Biochemist: The target is a tetratricopeptide repeat protein from Methanomicrobiales.

Target sequence: MEKYLDDYIARMRTHYPRFPSGTAHEIASAFLAFKFGLYENAVRECAHALSLVPDSPTNAALKKALAIVQANAEDRNNSKVTPDLSVAFTPEERMFVAINLPADKIEDPGTLELDNALILIYVVALITSSDDEEMLEEHRRMIVRMLTDYKKAMGME

Starting minibinder: MSPEQEREEREIMRKVRRALRRLQRAVERGESEERVYRLFFKLFSLMYRAHNLGVSREDMRELAETFFAMAEAMRELERQRQ

A model of the two together, with the target as the first chain:
Amino acid sequence: MEKYLDDYIARMRTHYPRFPSGTAHEIASAFLAFKFGLYENAVRECAHALSLVPDSPTNAALKKALAIVQANAEDRNNSKVTPDLSVAFTPEERMFVAINLPADKIEDPGTLELDNALILIYVVALITSSDDEEMLEEHRRMIVRMLTDYKKAMGME
Amino acid sequence: MSPEQEREEREIMRKVRRALRRLQRAVERGESEERVYRLFFKLFSLMYRAHNLGVSREDMRELAETFFAMAEAMRELERQRQ
């Protein structure tokens, strides 16, 4: 797990440009709001992050991930029903996420929806906050926990 | 809940409150953007750790609301600098 995580972070740092701190802040805030169940805040933070992240092929997966999290937060904020996401990853986006995640832990690209979107936006937030060794280790632990929770939810142990 | 778990929760909440106050002061004093965002991400890590320890929802909601009010303030400052 930890070696896959280190490789994943390195590939993400190669793929994504360094965002301005304000953009990184909104991405991190979107993730945190969703994880805390503050869905109205999550909708707003995702909207802000989407407005700041440039439209480009490089950012397509990130913008899709933010949109998926936003849609899920909006649905949860307005309703108890949990329909599946309305925004699907393209084959290229699925390839990117699948290559950059532990493939032996997340097996079916058709399940690359909310949990993968959360992992993606969190890792992007991590690569922009890597100046503090203690903070880096804390974020690594949180990513491992997210991957573990994803496996448990999918019954993959 | 064990006494050890209860102590751990109190300790993490102390750290969260201190980190939030540090961030508030840094924003009020107009400290560097780098310093402000470093404190933000430290607070972010601590709040997520507190969440995973299962600290009360009421305690976390109050701090989270303050945190997101701070996030709005930081966004406004960024807008004014451009």

Structural biologist: All structures and effects here come from a prediction model, and real binding may differ.

Biochemist: Take binder mutations M to Y at position 47, R to K at 49 and R to G at 61.

Structural biologist: They are predicted to be harmful. In the starting design, our baseline, helix 2 sets M47 against target F36 and pairs R49 with target E138. The variant cannot be placed reliably, so the cause is unclear.

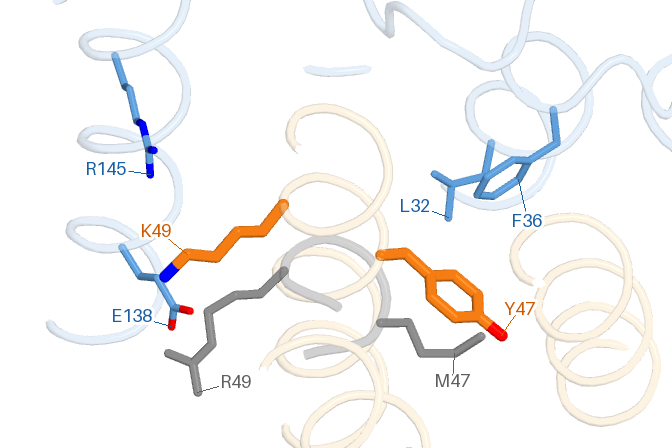
Positions 47 (M to Y) and 49 (R to K) with target L32, F36, E138 and R145; old side chains are gray, new ones orange and target residues blue. Throughout, dashed lines are the polar contacts of just the one model drawn; the text counts only contacts that most of the models share.

Biochemist: What about F to T at position 40 and K to S at 42?

Structural biologist: The pair is expected to hurt. Both lie in helix 2, where F40 covers target H25 and A28, and K42 grazes target M135. Losing the ring may matter, but the new pose is uncertain.

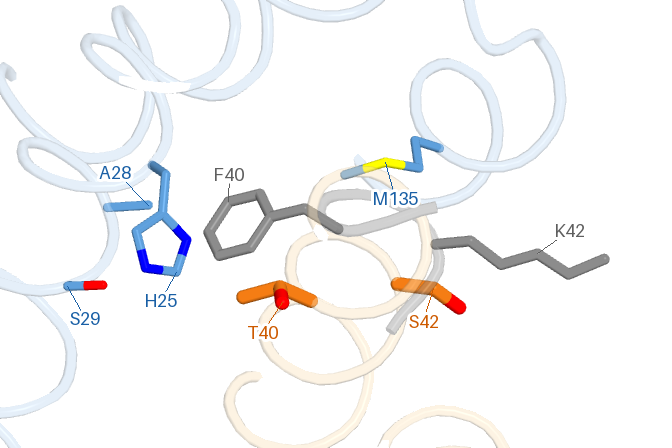
F to T at 40 and K to S at 42, with target H25, A28 and M135.

Biochemist: And S to V at position 45 with R to M at 57?

Structural biologist: These are predicted to be harmless, and the baseline stays. V45 trades serine's hydrogen bond to target H139 for packing against it and M135, while M57 in helix 3 reaches target L85. Gains and losses may cancel.

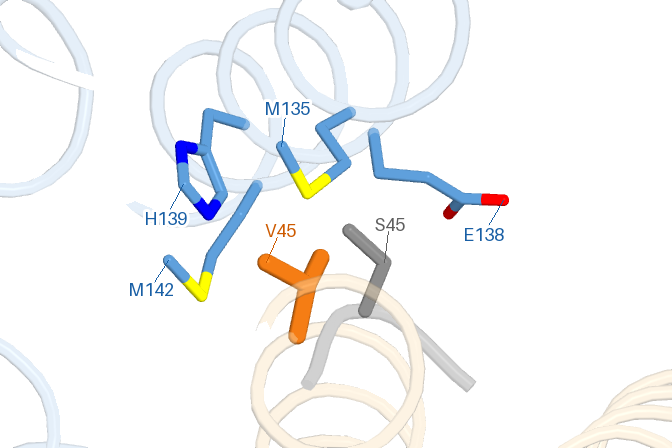
S to V at 45, with target M135 and H139.

Biochemist: Suppose we change E to N at position 34 and R to N at 75.

Structural biologist: The modelled interface fares about the same, so neither is kept. Binder position 34 makes no steady contact either way. In helix 3, R75's salt bridges to target E26 and E45 give way to hydrogen bonds with H25 and E26, suggesting the charge is dispensable.

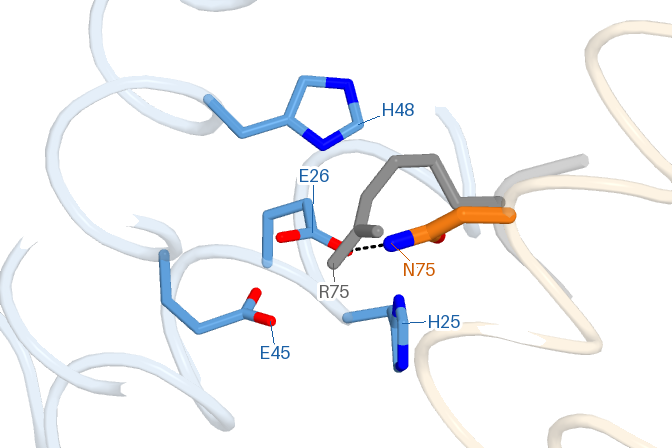
R to N at 75, with target H25, E26, E45 and H48.

Biochemist: How about E to Q at position 34, R to L at 38 and R to I at 75?

Structural biologist: That is predicted to impair binding. Isoleucine can form neither salt bridges nor side-chain hydrogen bonds with the target glutamates, a possible cost, though no dependable pose supports that explanation.

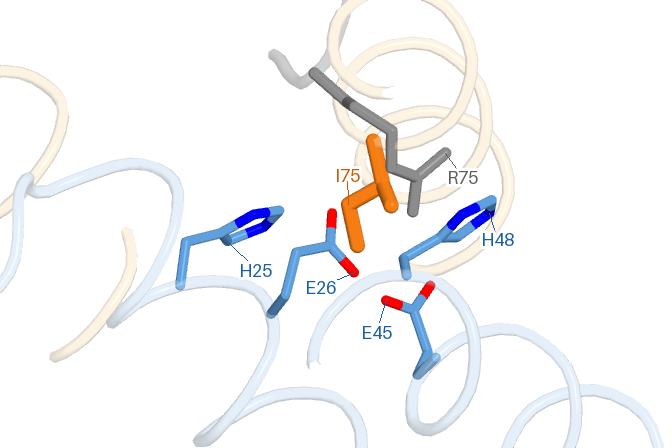
R to I at 75, superimposed, with target E26, E45 and H48.

Biochemist: What comes of R to I at position 49, H to Y at 51 and F to Y at 67?

Structural biologist: The modelled interface improves greatly, making this the baseline. I49 packs against target E138 in place of the salt bridge, and Y51 extends from target F36 to K35. In helix 3, Y67 still touches target L32, while its hydroxyl allows hydrogen bonds to H25 and S29. Any of these could contribute.

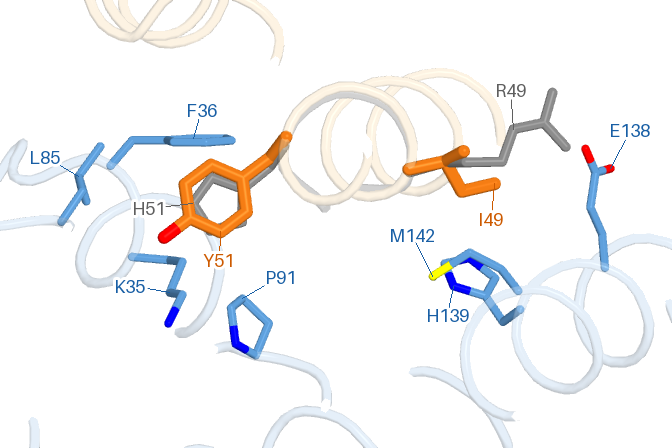
H to Y at 51 and R to I at 49, superimposed, with target K35, F36 and E138.

Biochemist: Consider S to H at position 45, M to F at 60 and R to V at 61.

Structural biologist: Together they are expected to hurt. H45 adds contacts with target L126 and S129, F60 stays on target F36, and V61 meets target L85. Binder Y48 loses target K35, but the contacts offer no clear explanation.

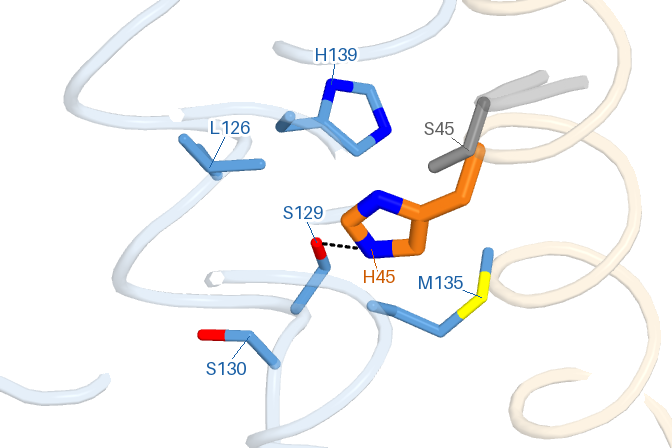
S to H at 45, with target L126, S129, M135 and H139.

Biochemist: And F to Y at position 41, M to L at 47 and R to Q at 61?

Structural biologist: The modelled interface deteriorates. Y41, in helix 2, hydrogen-bonds to the backbone of target A125 but leaves L126, and L47 only brushes target L32 and F36. The new bond may not repay the lost hydrophobic packing.

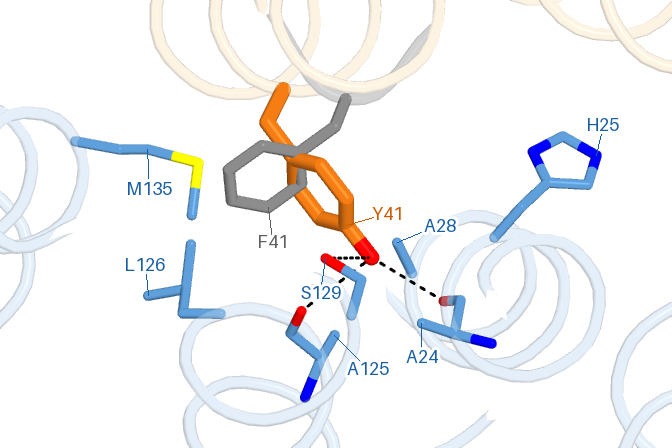
F to Y at 41, with target A125, L126, S129 and M135.

Biochemist: What about F to N at position 40, R to K at 61 and A to L at 71?

Structural biologist: They are predicted to be very damaging. K61 gains packing on target L38 and L85, and L71 on target H25. But N40 offers H25 a small polar group instead of a ring, and binder F44 loses target Y122, which may outweigh those gains.

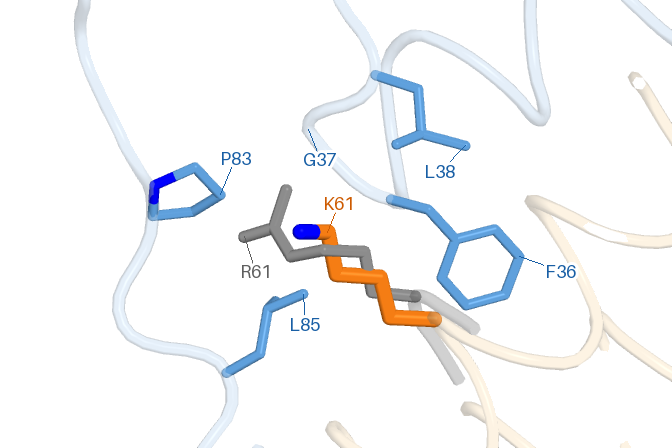
R to K at 61, with target L38 and L85.

Biochemist: Take E to Y at position 8, F to I at 40 and R to E at 75.

Structural biologist: These are expected to hurt badly. Position 8, in helix 1, has no steady contact in the baseline. The variant removes the F40 ring and could put an acid beside target E26 and E45. Repulsion is plausible, but the pose is unreliable.

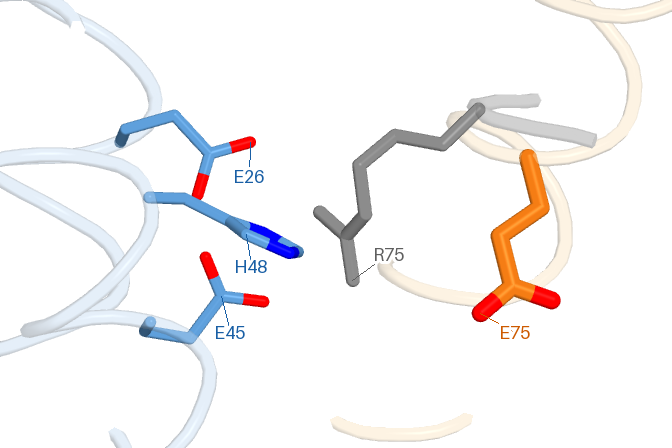
R to E at 75, superimposed, with target E26, E45 and H48.

Biochemist: How do Y to W at position 37 and Y to V at 67 fare?

Structural biologist: The modelled interface deteriorates sharply, and the binder shifts. Y37, in helix 2, covers target S21, G22 and H25, whereas W37 keeps only H25. V67 moves to target F36 and cannot make tyrosine's hydrogen bonds. Either loss could be responsible.

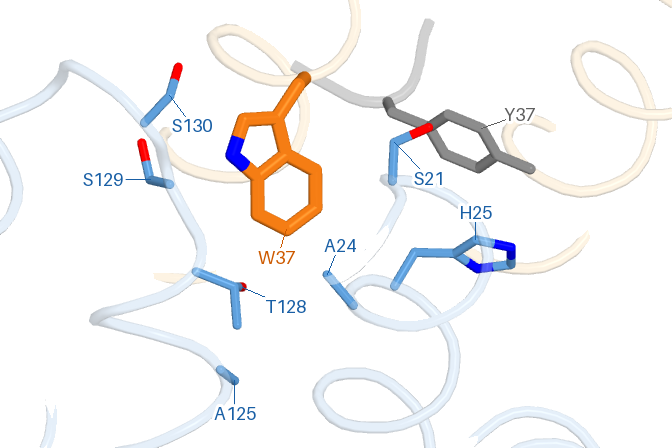
Y to W at 37, with target S21 and H25.

Biochemist: And F to Y at position 44, M to L at 47 and E to V at 65?

Structural biologist: A large impairment of binding is predicted. F44, in helix 2, nestles among target A28, F31, L32 and Y122. Tyrosine loses Y122, perhaps because its hydroxyl suits this hydrophobic pocket poorly. L47 also loses target F36, while V65 makes no steady contact.

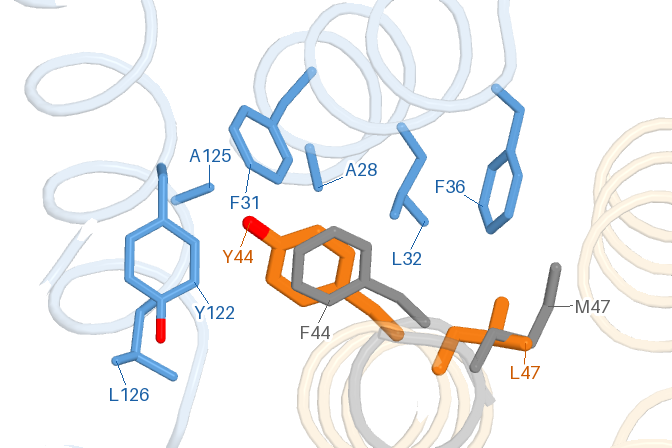
F to Y at 44 and M to L at 47, with target F31, L32, F36 and Y122.

Biochemist: What about E to Q at position 8 and L to F at 53?

Structural biologist: They are predicted to be harmful. Q8 stays off the target, and F53, in helix 2, merely grazes target R145. The contacts don't explain it.

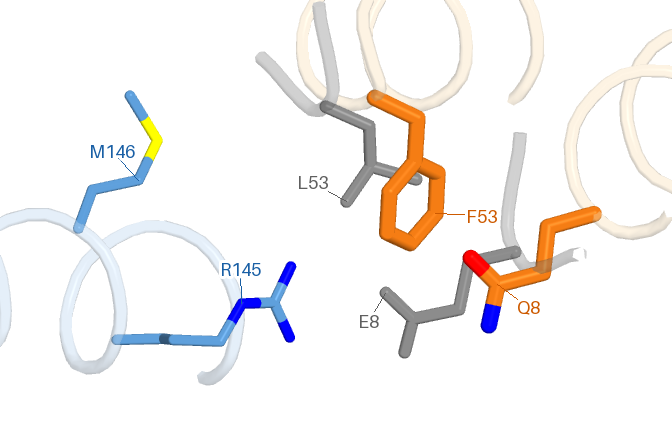
L to F at 53 and E to Q at 8, with target R145 and M146.

Biochemist: Suppose we change M to A at position 47 and E to H at 78.

Structural biologist: That is predicted to be advantageous and becomes the baseline. A47 retains little contact with target L32 and F36, but binder L63 now reaches F36, possibly using the vacated room. H78, in helix 3, skims target G22 and may also contribute.

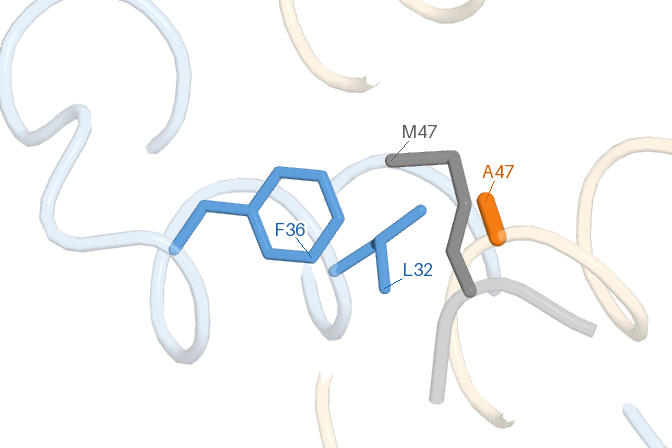
M to A at 47, with target L32 and F36.

Biochemist: And Y to S at position 37 with A to T at 71?

Structural biologist: They are expected to hurt greatly. Serine seems too small to cover target S21, G22 and H25 as tyrosine does. T71 makes only glancing contacts, and binder E72 ends up near the like-charged target E45.

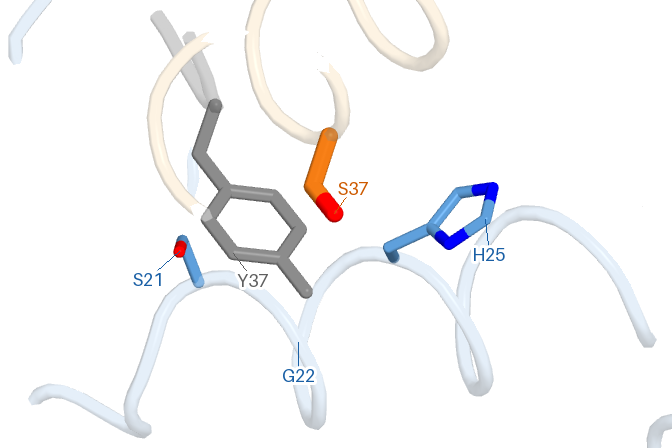
Y to S at 37, with target S21, G22 and H25.

Biochemist: How about S to H at position 45 with A to V at 64?

Structural biologist: The modelled interface deteriorates markedly. H45 again reaches target L126 and S129, and V64 adds target L38 to F36. However, binder F44 loses target Y122, and binder Y48 loses target L32 and M142. The added bulk may unseat these central rings.

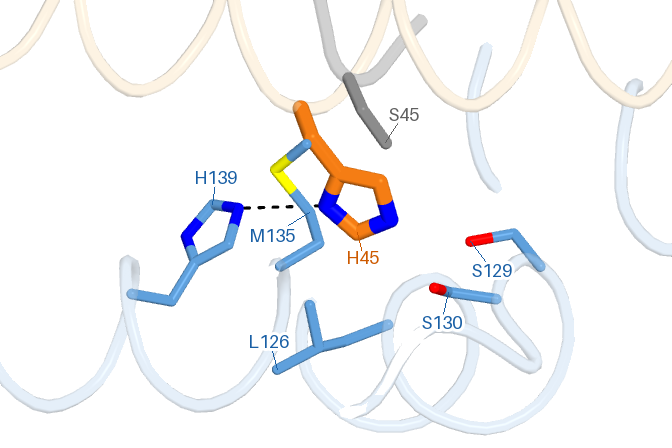
S to H at 45, with target L126, S129, M135 and H139.

Biochemist: Take E to R at position 34, F to W at 41, S to H at 45 and M to R at 60.

Structural biologist: These are predicted to improve binding, and they join the baseline. The pose shifts, and W41 keeps target L126 and S129 while adding A24, A28, A125, M135 and H139. H45 preserves the hydrogen bond to target H139 and reaches M142. R34 brushes target D131, R60 leaves target F36, and binder R38 gains a salt bridge to target D132. Tryptophan's broad ring may fill the site better, though no mutation is isolated.

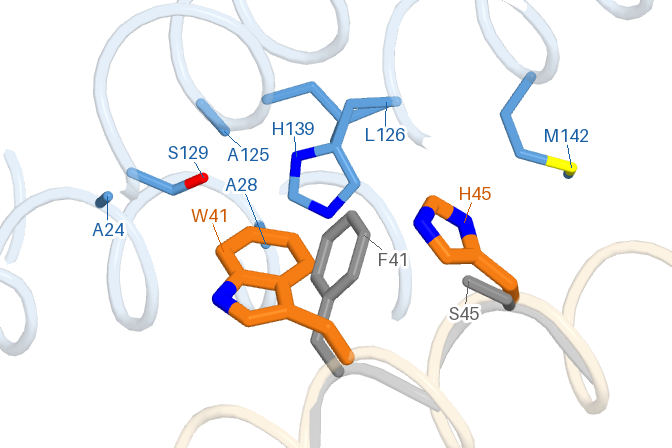
F to W at 41 and S to H at 45, superimposed, with target A28, L126, H139 and M142.

Biochemist: What about F to M at position 44, A to V at 64, Y to V at 67 and M to Q at 74?

Structural biologist: They are predicted to be severely damaging. The variant removes F44's ring from its pocket and Y67's from target S29, L32, A33, F36 and L38. Both could matter, but no trustworthy pose emerges.

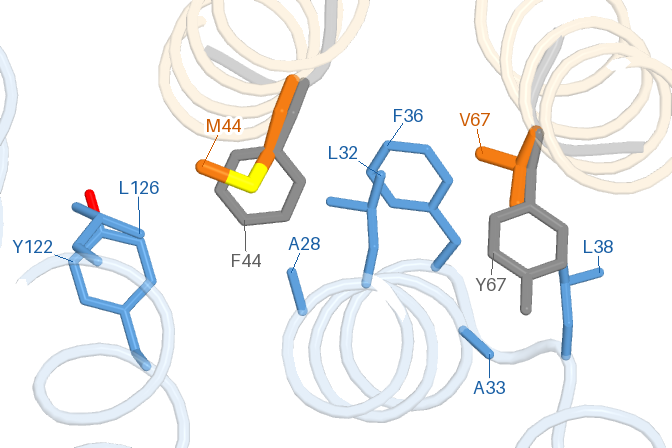
Y to V at 67 and F to M at 44, superimposed, with target L32, F36, L38 and Y122.

Biochemist: Which design is best overall?

Structural biologist: The baseline that gains W41, whose interface is confidently modelled and predicted to be far better than the starting one.

Its sequence: MSPEQEREEREIMRKVRRALRRLQRAVERGESERRVYRLFWKLFHLAYIAYNLGVSREDRRELAETYFAMAEAMRELHRQRQ

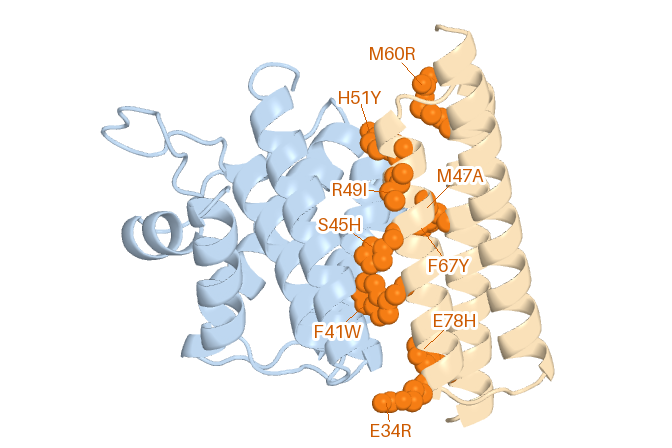
The final complex, with target pale blue, binder pale orange and side chains that differ from the start as orange spheres.

Biochemist: So what does this target want?

Structural biologist: The predictions favor an aromatic face on binder helix 2: Y37 and F40 around target H25, W41 by target A125 and L126, F44 against target F31 and Y122, and Y48 and Y51 by target K35. Helix 3 supplies Y67, which packs and hydrogen-bonds at target S29, and F68 on target L38. Small A47 and hydrophobic I49 accompany gains, while H45 does so only in the variant with W41.

They argue against replacing Y37, F40, F44 or Y67, enlarging A64 or A71, or putting an acid near target E26 and E45. Because the mutations come in groups, each individual preference remains an inference.